The target is the sulfur carrier protein ThiS from Bacillaceae: MELLINGDKVEVPDSLTTVTSLLEHFGIDKKVVIVELNQTILEKKAHSETMISDRDKIEIVNFVGGG

The starting design is a 79-residue minibinder: EEVEEVVLFEEEIREGSLIVRFVPVEDEDDGTPNIAVYLEDEDDGEFFYLDRLFPEERYPPIIDVMRDILEEIVERRRQ

Here is the predicted structure of the unmutated complex.
């Protein structure tokens, strides 16, 4: 499936189901991030319950370290 | 007397040694109110910030999310 992640078109396996599975796919499931799905800010609890679909718009906001 | 009082934090959330601060900022071009989000760990002096600003209208959901994130980080440290 194709997602719009942070403004970029990204192809991911169709086997991914939840927002959590998407974060695991990128190896960032343990990072402190904020996820918006289609303009909705998701609570962390919602990551495992929120399904992703083809053409979803996802914004992943990261903490950037000082230093 | 404090010299840094010129820069006021609007609100903060504390959990353990972690502090999340929300700083109101304005877009220079159109004056749209936005929120900058910072995370600091007082124990080791680590400092982080979110890599984008949020429109002020999204502030309540961001507060809830940051509270959940802080609780999770503290809980992981206790494990």
């Amino acid at each position: 499936m194709e997602l719009l992640i942070n403004g970029d078109k990204v192809e991911v396996p169709d086997s991914l189901t939840t927002v959590t599975s998407l974060l695991e796919h990128f190896g960032i499931d343990k990072k402190v991030v904020i996820v918006e799905l289609n303009q909705t800010i998701l609570e962390k609890k919602a990551h495992s319950e929120t399904m992703i679909s083809d053409r979803d718009k996802i914004e992943i906001v990261n903490f950037v370290g000082g230093g | 007397e404090e010299v840094e009082e010129v820069v006021l934090f609007e609100e903060e959330i504390r959990e353990g040694s972690l502090i999340v601060r929300f700083v109101p900022v304005e877009d220079e071009d159109d004056g749209t109110p936005n929120i900058a989000v910072y995370l600091e760990d007082e124990d080791d002096g680590e400092f982080f910030y979110l890599d984008r600003l949020f429109p002020e209208e999204r502030y309540p959901p961001i507060i809830d999310v940051m509270r959940d994130i802080l609780e999770e980080i503290v809980e992981r440290r206790r494990q």

The site on ThiS has a hydrophobic middle made of V32, I34, I41, V61 and F63, bordered by the charged side chains of E36, E43, K44 and E59. The starting binder lays its fourth strand along the target's C-terminal stretch, N62 to G66, pairing backbone with backbone. A loop and a helix cover the rest of the patch.

All structures and binding effects here come from prediction, not laboratory measurement. Each trial changes binder residues in the reference, the best design so far, and is compared with it.

Trial 1 makes the changes L50M, D68P and E72D, and the modelled interface deteriorates. In the reference, strand residue L50 rests on the target's I34, V61 and F63, while on the helix D68 lies near the target's E43 and E72 forms a salt bridge with its K44. The variant has no reliable pose to inspect. Proline, which disrupts helical hydrogen bonding, is one suspect among three.

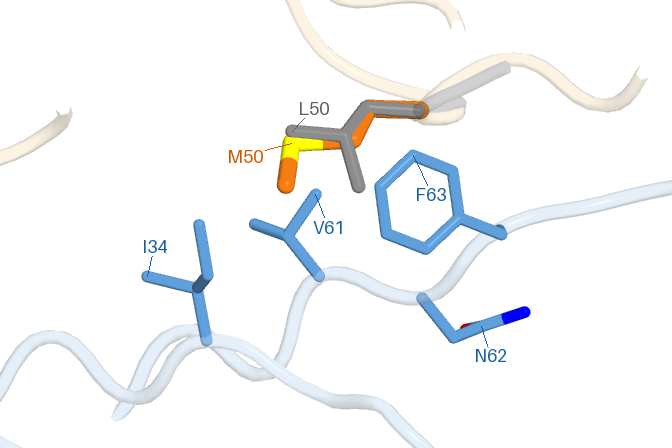
L50M beside the target's I34, V61, N62 and F63, with the old side chain gray, the new one orange and target residues blue. Each close-up shows one of several predicted models, with close polar atoms joined by dashes; the text goes by what most predictions agree on, which may be fewer bonds.

Trial 2, I62G, is predicted to impair binding. The binder's I62 packs from the helix against the target's I41, and without it the complex cannot be placed with confidence. Glycine removes the hydrophobic side chain and makes a helix more flexible, and either effect could be responsible.

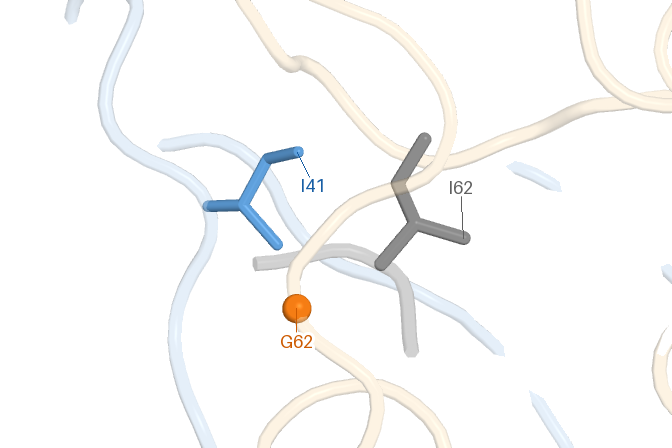
I62G near the target's I41, with the variant laid onto the reference pose.

In trial 3, R76D leaves computed binding about level, and the reference stays. Late in the helix, R76 hydrogen-bonds to the backbone of the target's K30 but also sits near its positive K44. Aspartate makes no lasting contact, so either the loss and the relief cancel or neither matters much.

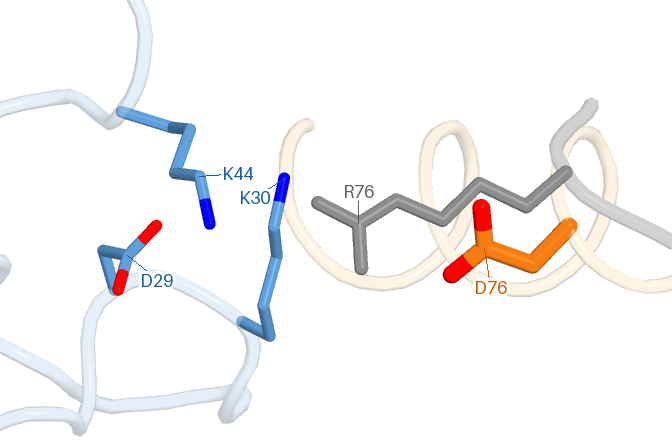
R76D with the target's D29, K30 and K44.

Trial 4 combines F48W and R58K, and the modelled interface improves. On the pairing strand, tryptophan covers the target's F63, V64 and G65 as phenylalanine did, but with a broader ring. On the helix, lysine keeps arginine's salt bridge to the target's E36 and its packing on I41, and adds a hydrogen bond to the backbone of Q39. Either change could supply the gain, and both enter the reference.

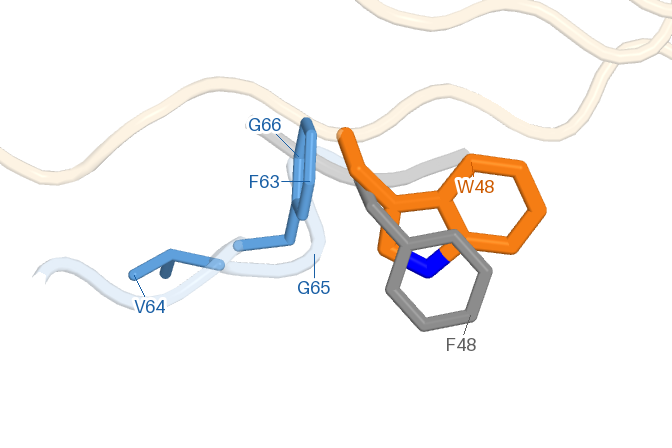
F48W against the target's F63, V64, G65 and G66.

With L39D, L50M and K58H, trial 5 is a poorer predicted binder. Aspartate gives up the binder's L39 contact with the target's F63, and methionine no longer touches I34. Histidine stays on the target's I41 but loses the links to E36 and Q39. The pose also shifts, trading some contacts elsewhere, so the cost may be spread widely.

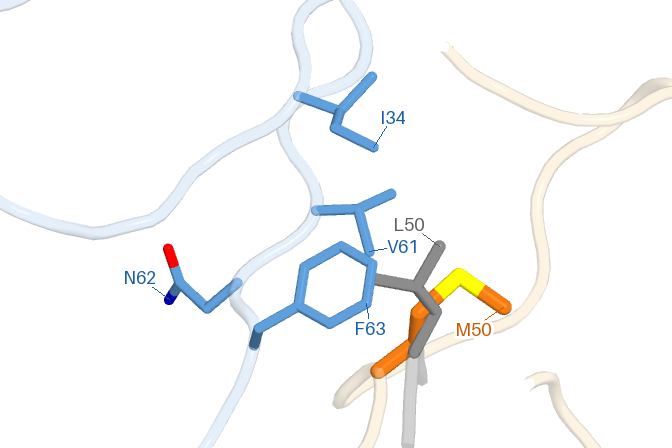
L50M among the target's I34, V61, N62 and F63.

Trial 6 brings E15A, I62L and D68E, and computed binding goes up. Binder position 15 has no steady target contact in either form, and leucine at 62 still packs on the target's I41. The longer E68 remains near the like charge of the target's E43, but now packs against it and hydrogen-bonds to the backbone of K44. The binder's V65 and I69 also gain contacts, suggesting a better seated helix. All three changes carry forward.

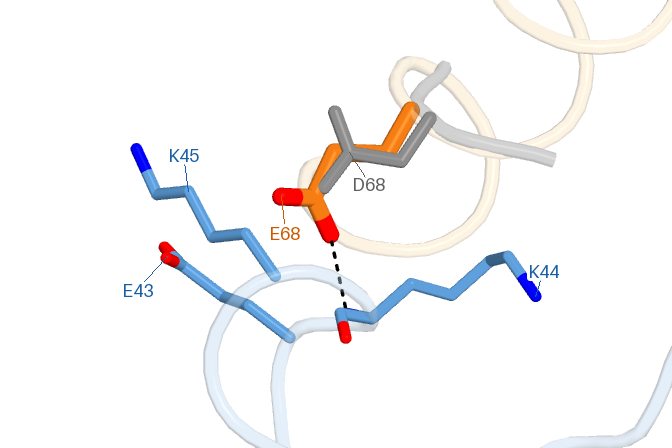
D68E beside the target's E43, K44 and K45.

In trial 7, D51A, D64R and I69Y together are predicted to improve binding. R64 replaces a like-charge encounter with a salt bridge to the target's E43. Y69 drops isoleucine's contacts with the target's I34 and F63, keeps V32 and K44, and hydrogen-bonds to the backbone of V33. In the loop, alanine sheds aspartate's side-chain contacts with the target's N62 and V64 but retains the backbone pairing with N62. The new polar bonds plausibly outweigh these losses, though no change is tested alone. This becomes the reference.

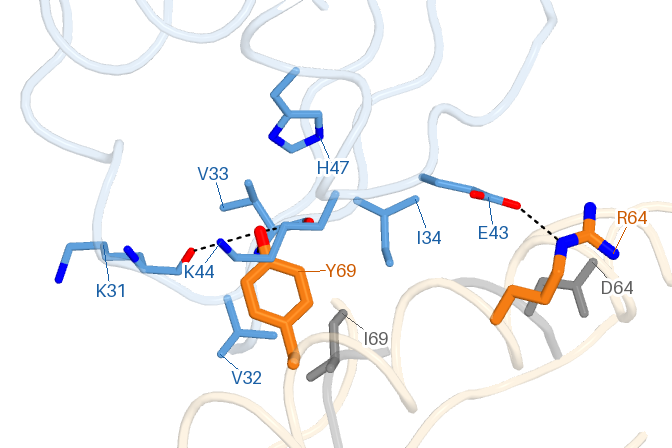
I69Y and D64R with nearby target residues, including V32, V33, E43 and K44.

Trial 8, E1S, is superior by the score and takes over as the reference. Neither residue at the binder's N-terminus makes steady contact with ThiS, so the contacts do not explain the gain.

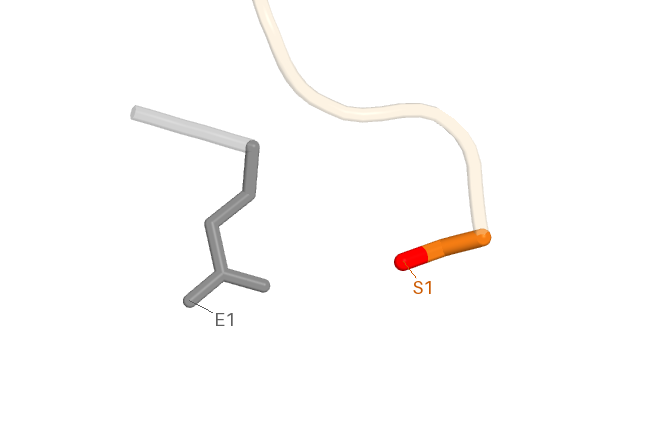
E1S, with the old binder laid onto the new pose and no target residue close enough to draw.

Trial 9 tries K58I, E68D and I73E, and computed binding goes down sharply. No trustworthy pose emerges. Isoleucine cannot reproduce K58's bonds to the target's E36 and Q39, and the shorter aspartate may miss the backbone of K44 and K45, both of which E68 reaches in the reference. I73 only grazes the target's V32, but its replacement brings a charge near that hydrophobic residue.

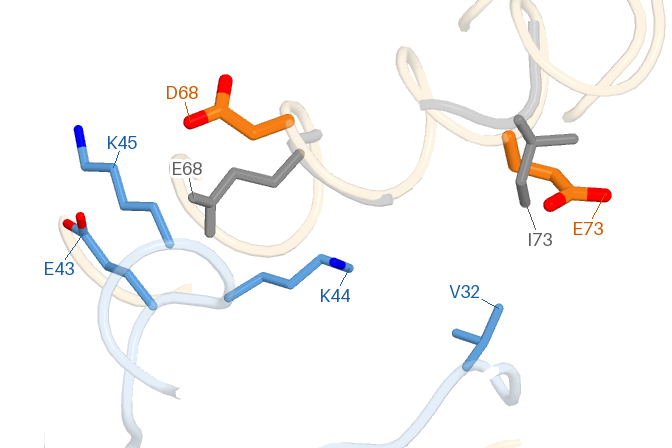
E68D and I73E near the target's V32, E43, K44 and K45, with the variant laid onto the reference pose.

F47Y, Y69F and E72I make trial 10 a far poorer predicted binder, with an uncertain pose. In the reference, F47 pairs with and packs on the target's G66, and tyrosine adds a hydroxyl to that ring. The other changes remove the hydroxyl that probably links Y69 to the target's V33 backbone, and the charge that pairs E72 with its K44. Those polar losses are a reasonable, unproven explanation.

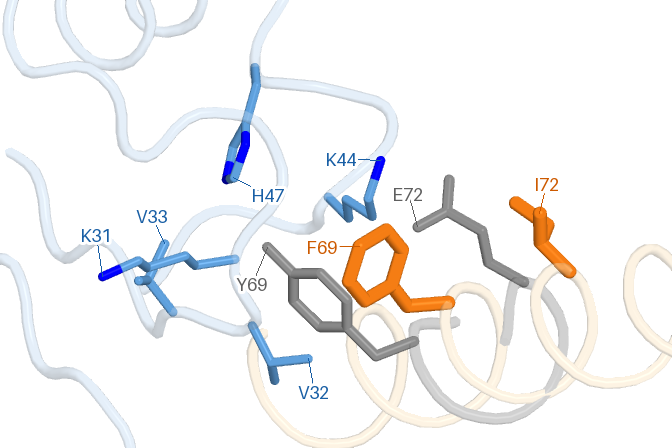
Y69F and E72I near the target's V32, V33 and K44, with the variant laid onto the reference pose.

Under trial 11's F47L, F54L and L62K, the modelled interface deteriorates badly, leaving no dependable pose. One aromatic ring is lost from the target's G66 and another from its I34, I41 and V61. Lysine also puts a charge where L62 packs against the target's I34 and I41, which is likely to be costly on so hydrophobic a surface.

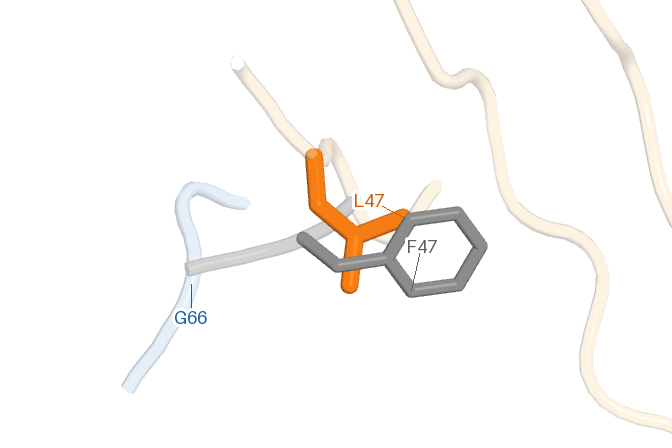
F47L next to the target's G66.

Trial 12, Y49E with P61A, is about even by the score and is not adopted. Glutamate loses tyrosine's packing on the target's V64 and G66 but preserves the backbone hydrogen bond to V64. Alanine touches the target's I41 as proline did. At binder position 49, the backbone seems to matter more than the side chain.

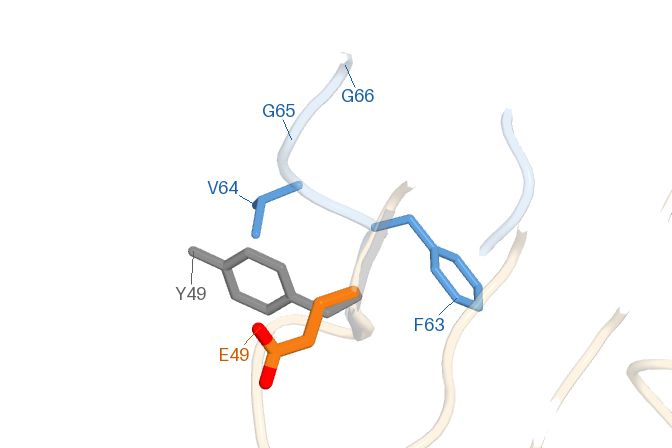
Y49E alongside the target's F63, V64, G65 and G66.

Trial 13 introduces R64L, E68Q and E72D, which are predicted to impair binding. Q68 looks comfortable, keeping its bonds to the target's K44 and K45 backbone and adding a hydrogen bond to E43. D72 still forms a salt bridge with the target's K44. Leucine, however, hardly reaches E43, making the lost R64 salt bridge the most visible candidate for the decline.

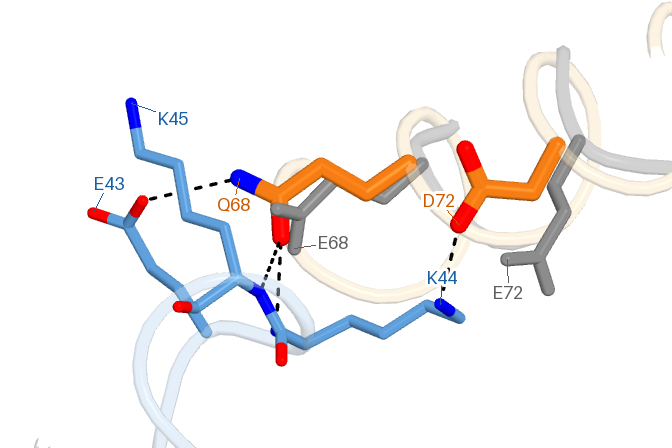
E68Q and E72D facing the target's E43, K44 and K45.

In trial 14, R52Y, L62R and E72K send computed binding steeply down. The pose is too uncertain to read, but each change has a chemical drawback. Tyrosine cannot replace the salt bridge from the binder's loop to the target's E36, arginine brings charge to its I34 and I41, and lysine faces K44 with a like charge.

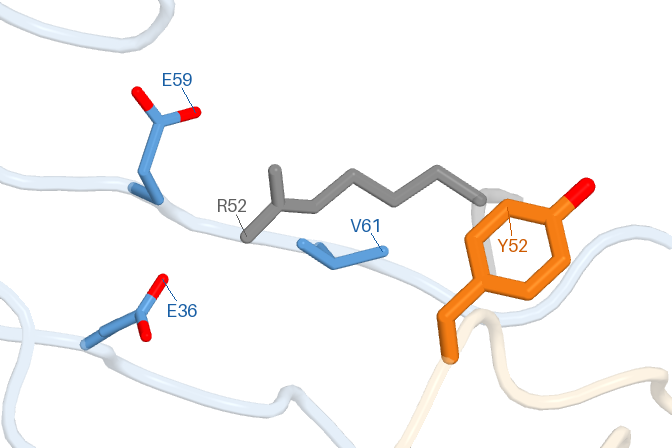
R52Y near the target's E36, E59 and V61, with the variant laid onto the reference pose.

Trial 15, with L39I, R52H and K58L, is far inferior by the score and yields no confident placement. Isoleucine alters the shape of a side chain resting on the target's F63. Probably more important, R52 and K58 both form salt bridges with the target's E36, and neither leucine nor a mostly neutral histidine is a good substitute.

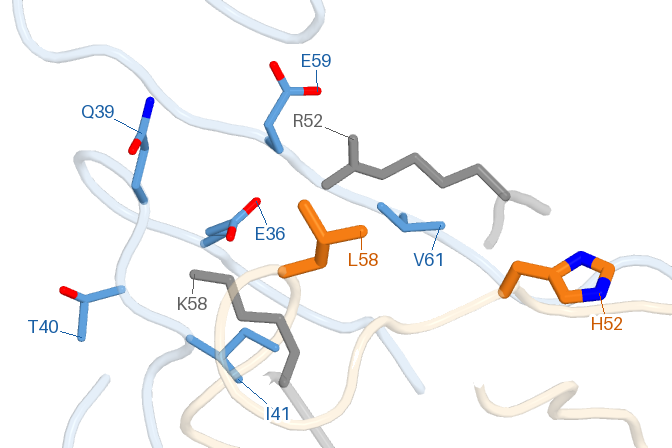
K58L and R52H around the target's E36, Q39, I41 and V61, with the variant laid onto the reference pose.

W48Y, A51V and R52V, in trial 16, are predicted to impair binding severely. Y48 covers the same target residues as tryptophan with a smaller ring, and V51 keeps the backbone pairing with the target's N62 while adding contact with V64. V52 still touches the target's V61, but the salt bridge to E36 is gone. That is the clearest loss, although the other changes may contribute.

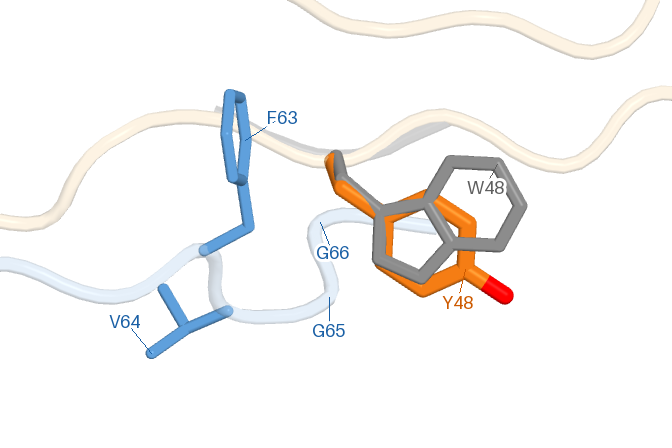
W48Y over the target's F63, V64, G65 and G66.

Trial 17 pairs L39A with L50F and E68F, and the result is a much poorer predicted binder. A39 still touches the target's F63, though the binder's V37 no longer does. F50 retains leucine's partners and adds the target's N62, but touching more need not mean fitting better. F68 packs on the target's K44 without glutamate's hydrogen bonds to the K44 and K45 backbone, a plausible part of the cost.

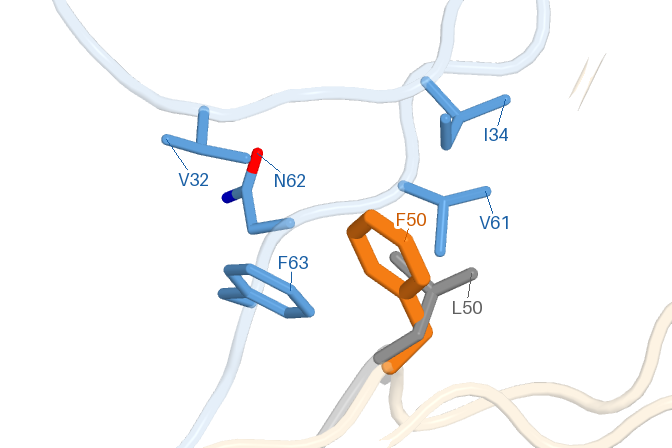
L50F among the target's V32, I34, V61, N62 and F63.

With A51M, R52Y and E72A in trial 18, the modelled interface deteriorates. M51 adds packing on the target's N62, and Y52 stays against its V61, but the loop's salt bridge to E36 disappears. So does the helix's bridge to the target's K44, which alanine scarcely touches. The extra packing apparently cannot make up for the lost charge pairs.

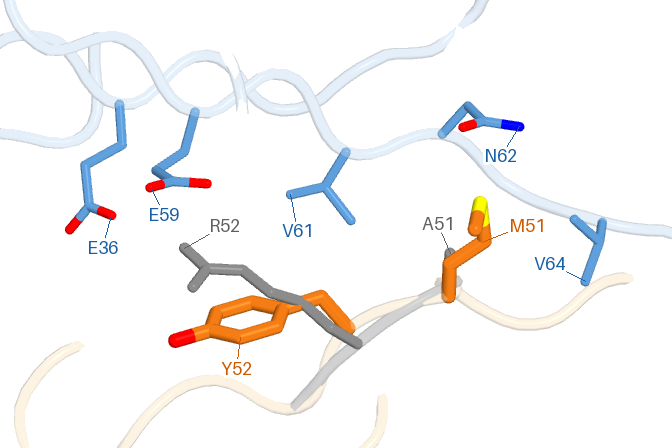
A51M and R52Y beside the target's E36, E59, V61, N62 and V64.

Trial 19, E46R with V74A, leaves computed binding essentially unchanged, and the reference stands. Neither the strand position nor the helix position contacts ThiS steadily, before or after, which fits the neutral result.

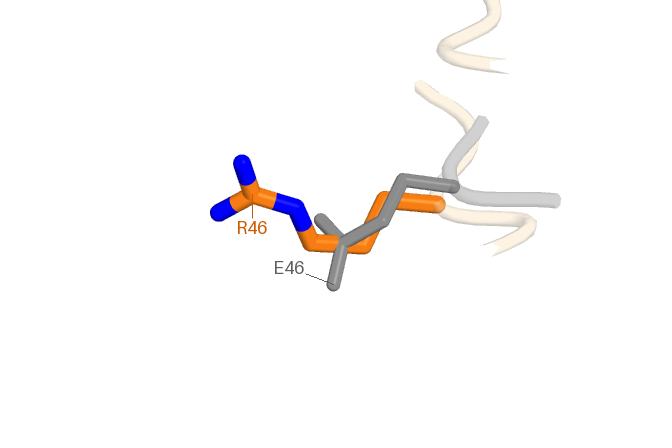
E46R, with no target residue close enough to draw.

The best design is the one from trial 8, carrying E1S, E15A, F48W, D51A, R58K, I62L, D64R, D68E and I69Y. It is a far better predicted binder than the start, and its interface is modelled with confidence.

Final sequence: SEVEEVVLFEEEIRAGSLIVRFVPVEDEDDGTPNIAVYLEDEDDGEFWYLARLFPEEKYPPLIRVMREYLEEIVERRRQ

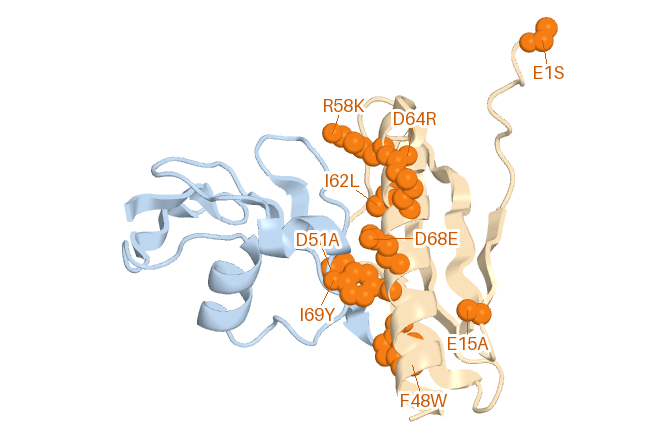
The final complex, with the target pale blue, the binder pale orange and the side chains that differ from the start as orange spheres.

The predictions favor a binder that pairs its backbone with the target's G66, V64 and N62, here through positions 47, 49 and 51. Glutamate is tolerated at 49 and alanine suffices at 51, while the preferred design has tryptophan at 48 over the target's F63 to G65. The hydrophobic middle of the site is best covered by the binder's L39, L50, F54 and L62, supported by V37, V65 and M66.

Around that middle, the predictions favor matched charges: the binder's R52 and K58 for the target's E36, R64 for its E43, and E72 for its K44. They also favor side chains that reach the target's backbone, with K58 bonding to Q39, E68 to K44 and K45, and Y69 to V33.

The things to avoid are glycine or a charge at binder position 62, proline at helix position 68, and trading salt bridges for hydrophobic packing, especially at the target's E36. Of these warnings, only the one about glycine rests on a single change. The others are inferred from changes made in groups.